The target is a DUF6292 family protein from Streptomycetaceae, possibly a single domain of it. Its site is built largely from strands, which present hydrophobic residues such as phenylalanine and leucine among polar ones, with loops completing the surface.

Target sequence: MERLPHEPYINAVISAITAAGHSVGPDTFTQYATHDGEVTLLEAFLDLGGDPHGATSGPGRAGLVWCQTTGWLRGAYYGRGQLGSLDDVFAGHCVLPTPASVAASVREPGGRPRTAAEDTAPAQGPLPTEITAALDQGDMTEDLAARLAAYWPQPH

The binder is a nanobody, numbered sequentially along its chain rather than by an antibody scheme.

Starting design: QVQLQESGGGLVQAGGSLRLSCAASGTTYSINPMGWYRQAPGKERELVAGIIRDGTTKYADSVKSRFTISRDNAKNTVYLQMNSLKPEDTAVYYCAAGFADLRLWLYWGQGTQVTVSS

In silico complex, binder last:
Amino acid sequence: MERLPHEPYINAVISAITAAGHSVGPDTFTQYATHDGEVTLLEAFLDLGGDPHGATSGPGRAGLVWCQTTGWLRGAYYGRGQLGSLDDVFAGHCVLPTPASVAASVREPGGRPRTAAEDTAPAQGPLPTEITAALDQGDMTEDLAARLAAYWPQPH
Amino acid sequence: QVQLQESGGGLVQAGGSLRLSCAASGTTYSINPMGWYRQAPGKERELVAGIIRDGTTKYADSVKSRFTISRDNAKNTVYLQMNSLKPEDTAVYYCAAGFADLRLWLYWGQGTQVTVSS
């Protein structure tokens, strides 16, 4: 089964969100997208459930978007692929926030100002083939590649 | 962040034409799809037309053959040429943009009114 370079990280984020008591909805996806056959984006969208227009017993419907160039962004989610205006989730300079940091940022609509995050430590040792392929194509930095690799199964 | 600015809306007689423009500014390096949604009073917002950087397009059935979407990648600008306009095309038209493909739309303009009189 093929895995996308960022898929293990995104799956770890989903697990952390779920463990924190929030739901992840069916519009969620992870993809590796190509612009013009040259420029590519590693993308993920997390459907956080709820109703962006009404009060609920939990967070309103929101969405999180990640890509290798923007990091995590958040907006109201109106369904059918339509997000409202996006804001950065984290202040500062994390390359790849830990799944726990992302899960901690999930909250009701109109949440707190940008959250400081802990960064994922880079993996030691050889990179998975899927990550080296993306790195060789210029689709991510070496620093990001090493941090994404931390979420891949390791033989050691 | 990305800002989208629409222009070109207005009042036009049925059978007439309008051309909408939308320029993206800010951190535009991650933008791939651009397109147009519309919302008439009492109706849900619907996709009118979308285009990705490689020129691939999608149209709502109701506007096929009458509307043409195009883009200038160097200017991060999308255009909607609307011909043979009908009163049912009356709506607020919103420019939209996303990261990867036509499935997810992340940035929105404030909208421009198009009114087609009979």

All structures, and all gains or losses in binding, are computed rather than measured. Each mutant is compared with the parent sequence, meaning the best design so far.

## Mutant 1: Tyr107→Ile

When Tyr107→Ile is introduced, the complex is predicted to be far weaker. This CDR3 tyrosine has no steady contact with the target, yet the mutant cannot be placed reliably. Contacts do not explain the loss; the ring may help support the loop.

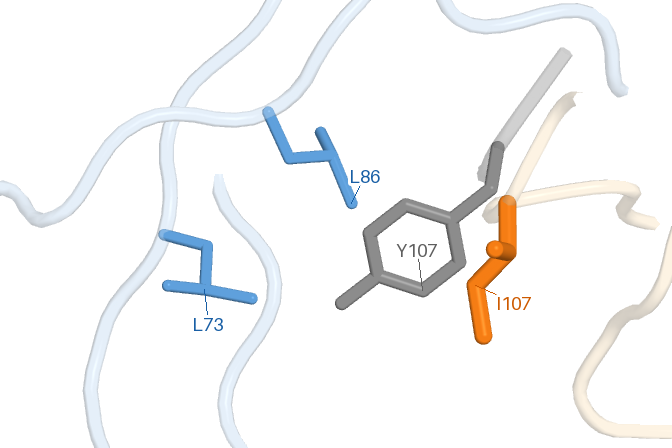
Tyr107→Ile near target Leu73 and Leu86, with the old side chain gray, the new one orange and target residues blue. Each close-up shows one of several predicted models, with close polar atoms joined by dashes; the discussion ignores those that don't recur across predictions.

## Mutant 2: Ala100→Leu + Leu106→Tyr

Under Ala100→Leu + Leu106→Tyr, predicted affinity falls steeply. In the parent's CDR3, Ala100 grazes target Gln31, Ala33 and Glu43, while Leu106 rests against target Val65, Leu83 and Leu86. Both swaps add bulk, and either could crowd the interface. The mutant's binding position is uncertain.

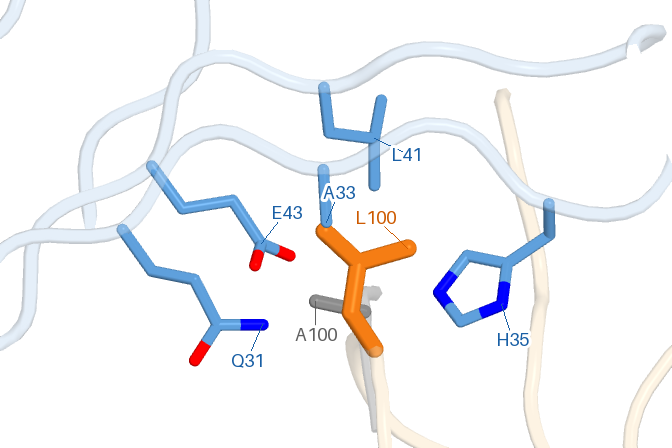
Ala100→Leu beside target Gln31, Ala33, His35, Leu41 and Glu43.

## Mutant 3: Asn32→Arg

Relative to the parent sequence, Asn32→Arg strongly disfavors the modelled complex. Asn32, in CDR1, lies against target His35. Arginine yields no dependable arrangement, perhaps because its long, charged side chain cannot fit where a compact amide does.

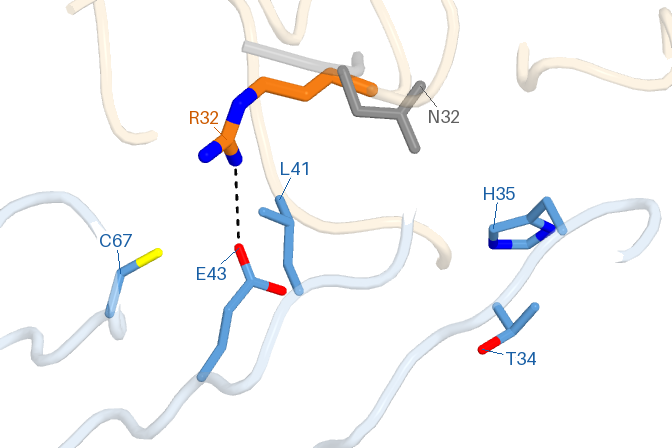
Asn32→Arg near target His35, Leu41 and Glu43.

## Mutant 4: Ser30→Arg + Leu104→Val

The binder bearing Ser30→Arg + Leu104→Val is predicted to fall far short of the parent sequence. Ser30, in CDR1, only brushes target His35, but Leu104, in CDR3, nestles against target Phe29, Phe45, Gly81 and Leu83. The mutant has no clear placement. Valine may be too short for that hydrophobic patch, though the arginine could also be responsible.

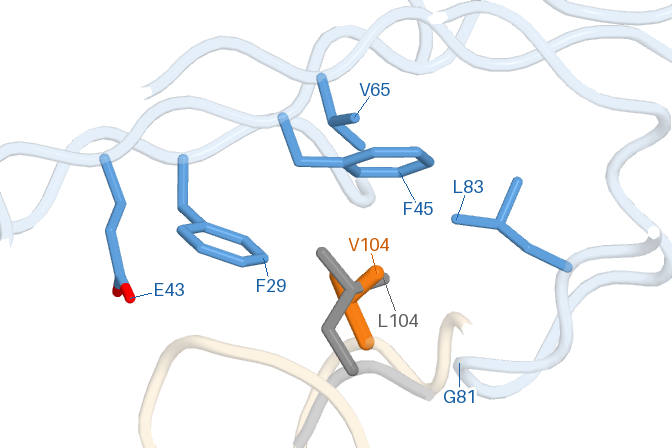
Leu104→Val among target Phe29, Phe45, Val65, Gly81 and Leu83.

## Mutant 5: Tyr29→Phe + Ser30→Asn

Introduce Tyr29→Phe + Ser30→Asn and you get a sharp decline in predicted binding. The parent's Tyr29 leans on target Thr69, and Ser30 contributes little contact. These CDR1 swaps remove the tyrosine's hydroxyl and turn the serine into an amide. With the resulting complex poorly defined, their effects cannot be separated.

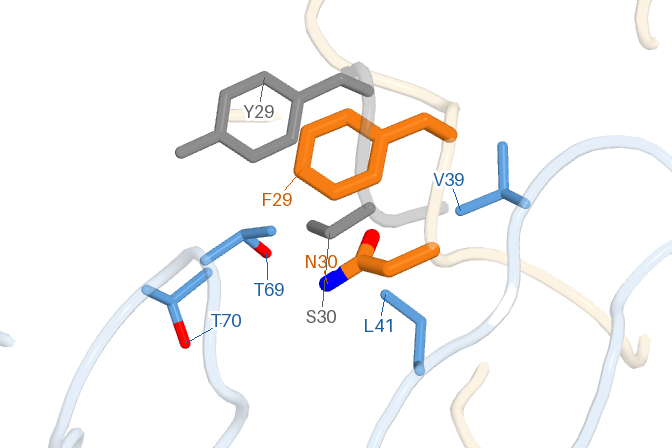
Tyr29→Phe + Ser30→Asn near target Val39, Leu41, Thr69 and Thr70.

## Mutant 6: Arg53→Asp

When Arg53→Asp is introduced, the modelled complex is much weaker. Arg53, in CDR2, rests on target His35, and the mutant finds no convincing fit. Aspartate shortens the side chain and reverses its charge, which may be unwelcome near the acidic target Asp36.

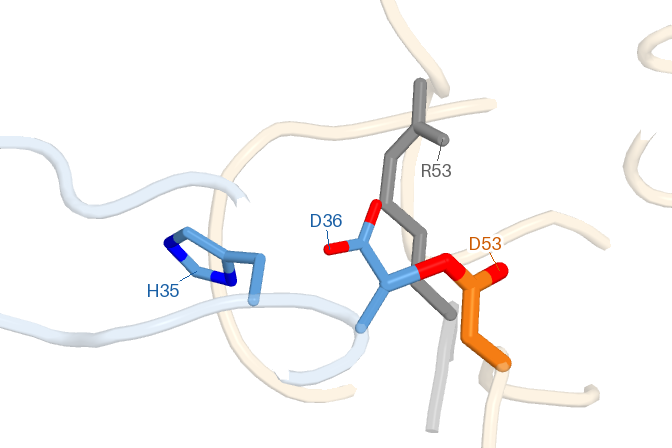
Arg53→Asp beside target His35 and Asp36.

## Mutant 7: Leu102→Phe

Under Leu102→Phe, predicted affinity rises sharply. Neither side chain at this CDR3 position touches the target steadily, and binder Phe99 even loses its backbone hydrogen bond to target His35. The contacts therefore do not account for the gain, although the ring might stabilize the loop's shape. This mutant becomes the parent sequence.

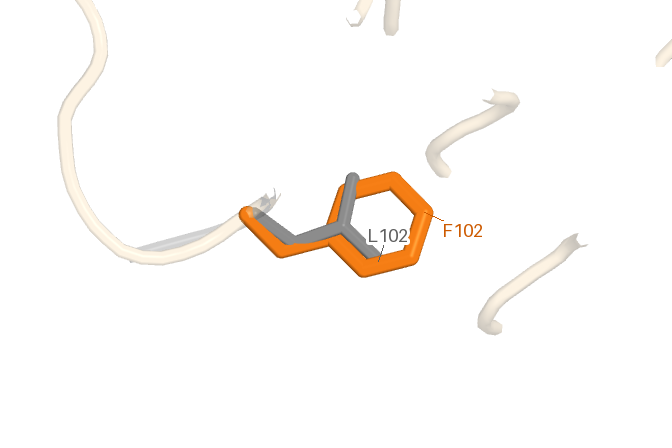
Leu102→Phe, with no target residue close enough to be drawn.

## Mutant 8: Leu104→Gln

Relative to the new parent sequence, Leu104→Gln is predicted to disfavor the complex heavily. Leu104 now sits against target Phe29, Phe45, Val65 and Gly81, whereas the glutamine mutant cannot be positioned with confidence. A polar amide would give up its water here and find few hydrogen-bond partners, a likely reason for the loss.

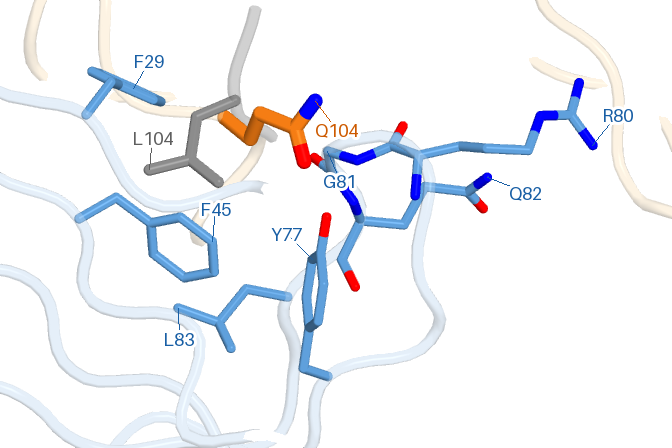
Leu104→Gln, laid onto the parent's pose, near target Phe29, Phe45, Gly81 and Leu83.

## Mutant 9: Asp54→Lys + Arg103→Val

The binder bearing Asp54→Lys + Arg103→Val performs far below the parent sequence in prediction. Asp54, in CDR2, contacts target Asp36, and Arg103, in CDR3, lies against target Phe29. Lysine might seem a natural partner for that aspartate, but no reliable complex emerges. Any benefit could be masked by losing the arginine.

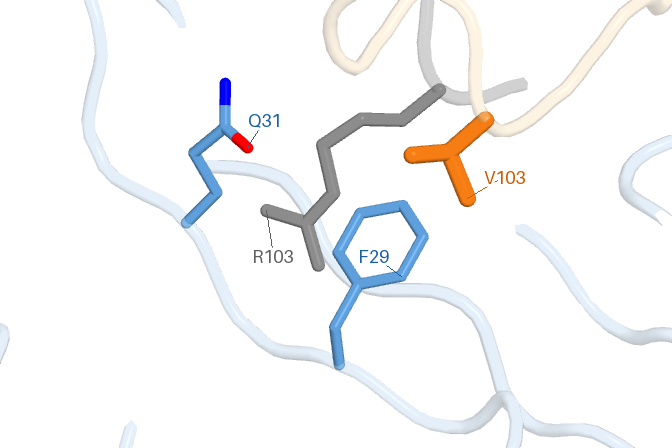
Arg103→Val beside target Phe29 and Gln31.

## Mutant 10: Ser30→Glu

Introduce Ser30→Glu and predicted binding drops a long way. In this parent, Ser30 just reaches target Thr69; with glutamate, the binder's placement becomes doubtful. The added length or negative charge may be hard to accommodate beside that neutral residue.

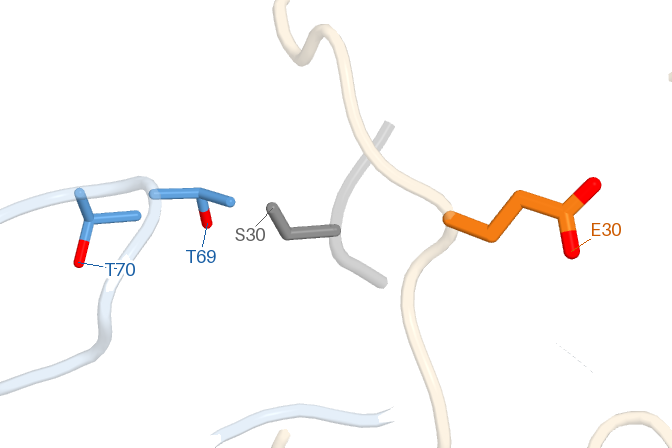
Ser30→Glu near target Thr69 and Thr70.

## Mutant 11: Arg103→Ile

When Arg103→Ile is introduced, the computed complex is far weaker and its geometry unresolved. Arginine can lay its long chain and flat, charged tip against an aromatic ring such as target Phe29. Isoleucine, like the valine tried earlier, is short and branched, so hydrophobicity alone seems to be no substitute.

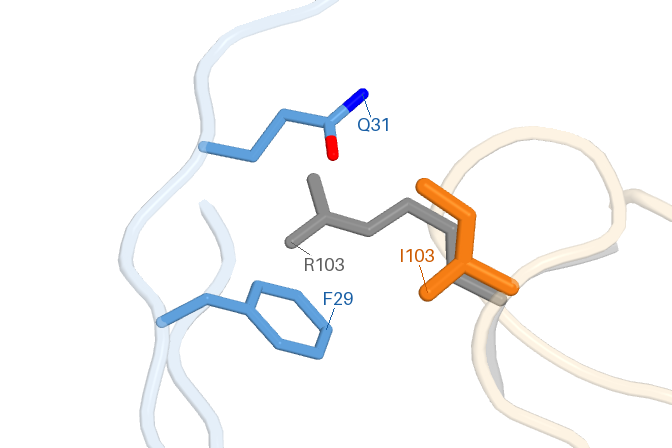
Arg103→Ile next to target Phe29 and Gln31.

## Mutant 12: Lys58→Asn + Ala100→Leu

Under Lys58→Asn + Ala100→Leu, predicted affinity drops greatly. Lys58, in CDR2, has no lasting target contact, while Ala100 skims target Gln31, Ala33, Leu41 and Glu43. The mutant has no trustworthy placement. Both mutants containing Leu100 fare badly, which suggests limited room, but neither tests that swap alone.

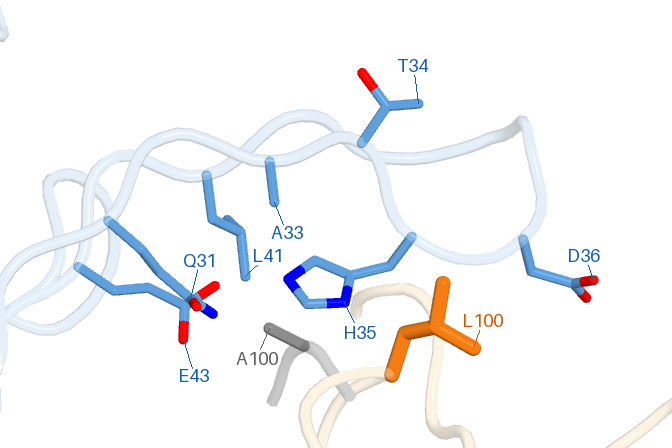
Ala100→Leu near target Gln31, Ala33, Leu41 and Glu43.

## Mutant 13: Ser30→Asn + Pro33→Ala

Relative to the parent sequence, Ser30→Asn + Pro33→Ala favors the modelled complex. Where Ser30 only grazes target Thr69, Asn30 hydrogen-bonds to it and also meets target Leu41. Binder position 33 makes no steady contact either way, but removing proline could free the CDR1 backbone, so the credit belongs to the pair. Asn30 also appears in mutant 5, suggesting that its value depends on the surrounding sequence. Both swaps join Phe102 in the parent sequence.

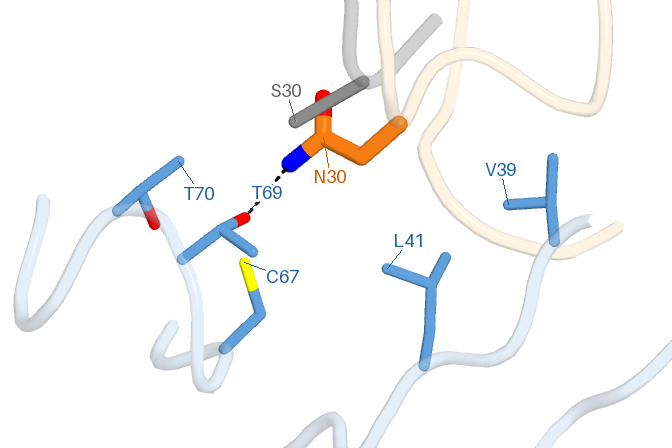
Ser30→Asn beside target Leu41, Cys67 and Thr69.

## Mutant 14: Tyr107→Gln

The binder bearing Tyr107→Gln is predicted to underperform the parent sequence. Tyr107 now rests on target Leu86, a contact glutamine does not keep. Elsewhere, binder Asn30 loses target Leu41, while binder Leu104 gains target Leu83. Together with the isoleucine result, this suggests the aromatic ring matters, perhaps for loop shape as well as direct contact.

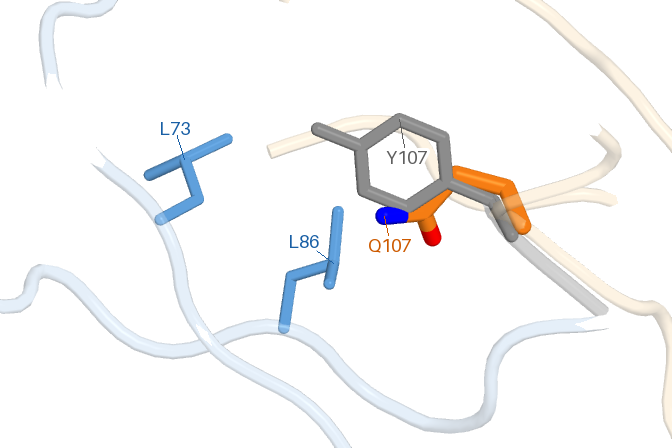
Tyr107→Gln near target Leu73 and Leu86.

## Mutant 15: Tyr29→Thr + Leu104→Ala

Introduce Tyr29→Thr + Leu104→Ala and you get a large decline in predicted binding, with no well-defined complex. The parent's Tyr29 only brushes target Val39 and Thr69, whereas Leu104 fits against target Phe29, Phe45, Val65 and Gly81. Alanine would leave much of that space empty, though the threonine may contribute too.

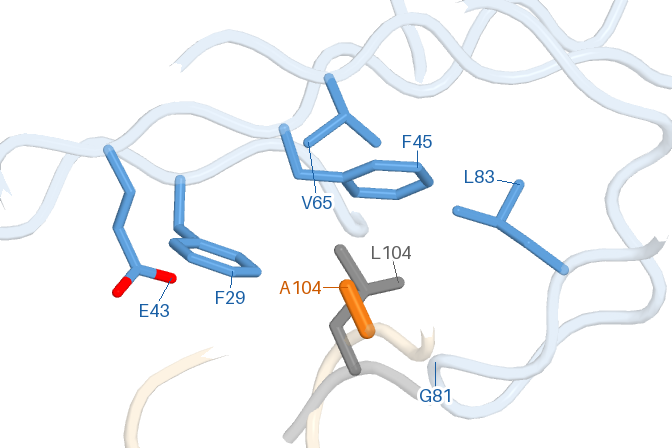
Leu104→Ala among target Phe29, Phe45, Val65 and Gly81.

## What the target wants from a binder

The best design is mutant 13, carrying Ser30→Asn + Pro33→Ala + Leu102→Phe. It is predicted to bind far better than the starting design, with a confidently modelled interface.

Final sequence: QVQLQESGGGLVQAGGSLRLSCAASGTTYNINAMGWYRQAPGKERELVAGIIRDGTTKYADSVKSRFTISRDNAKNTVYLQMNSLKPEDTAVYYCAAGFADFRLWLYWGQGTQVTVSS

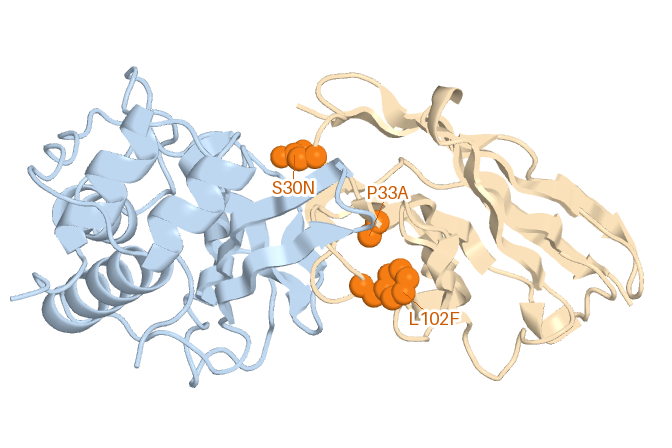
The final complex, with the target pale blue, the binder pale orange and side chains that differ from the start as orange spheres.

The predictions favor an interface carried by a largely hydrophobic CDR3. Binder Phe99 covers target Leu41, Glu43, Val65, Cys67 and Leu73, and binder Trp105 forms backbone hydrogen bonds with target Gly81 and Leu83. In the framework, Tyr37 and Trp108 meet target Gln82, and Glu44 makes a salt bridge with target Arg80. These binder residues are never swapped, so their importance is inferred from structure alone.

Among the tested binder positions, the predictions favor leucine at 104 for the patch around target Phe29 and Phe45, and arginine at 103 against Phe29. They favor aromatic rings at 102 and 107, with Leu106 retained against target Leu83 and Leu86. In CDR1, they favor a compact amide at 32 by target His35, and another at 30 by target Thr69 when paired with Ala33.

The swaps to avoid, by these predictions, put a polar residue at 104, a short branched one at 103, a long charged one at 30 or 32, or an acid in place of Arg53. Enlarging 100 or 106, shrinking 104 and replacing Tyr29 also look unfavorable, although that evidence comes only from paired swaps.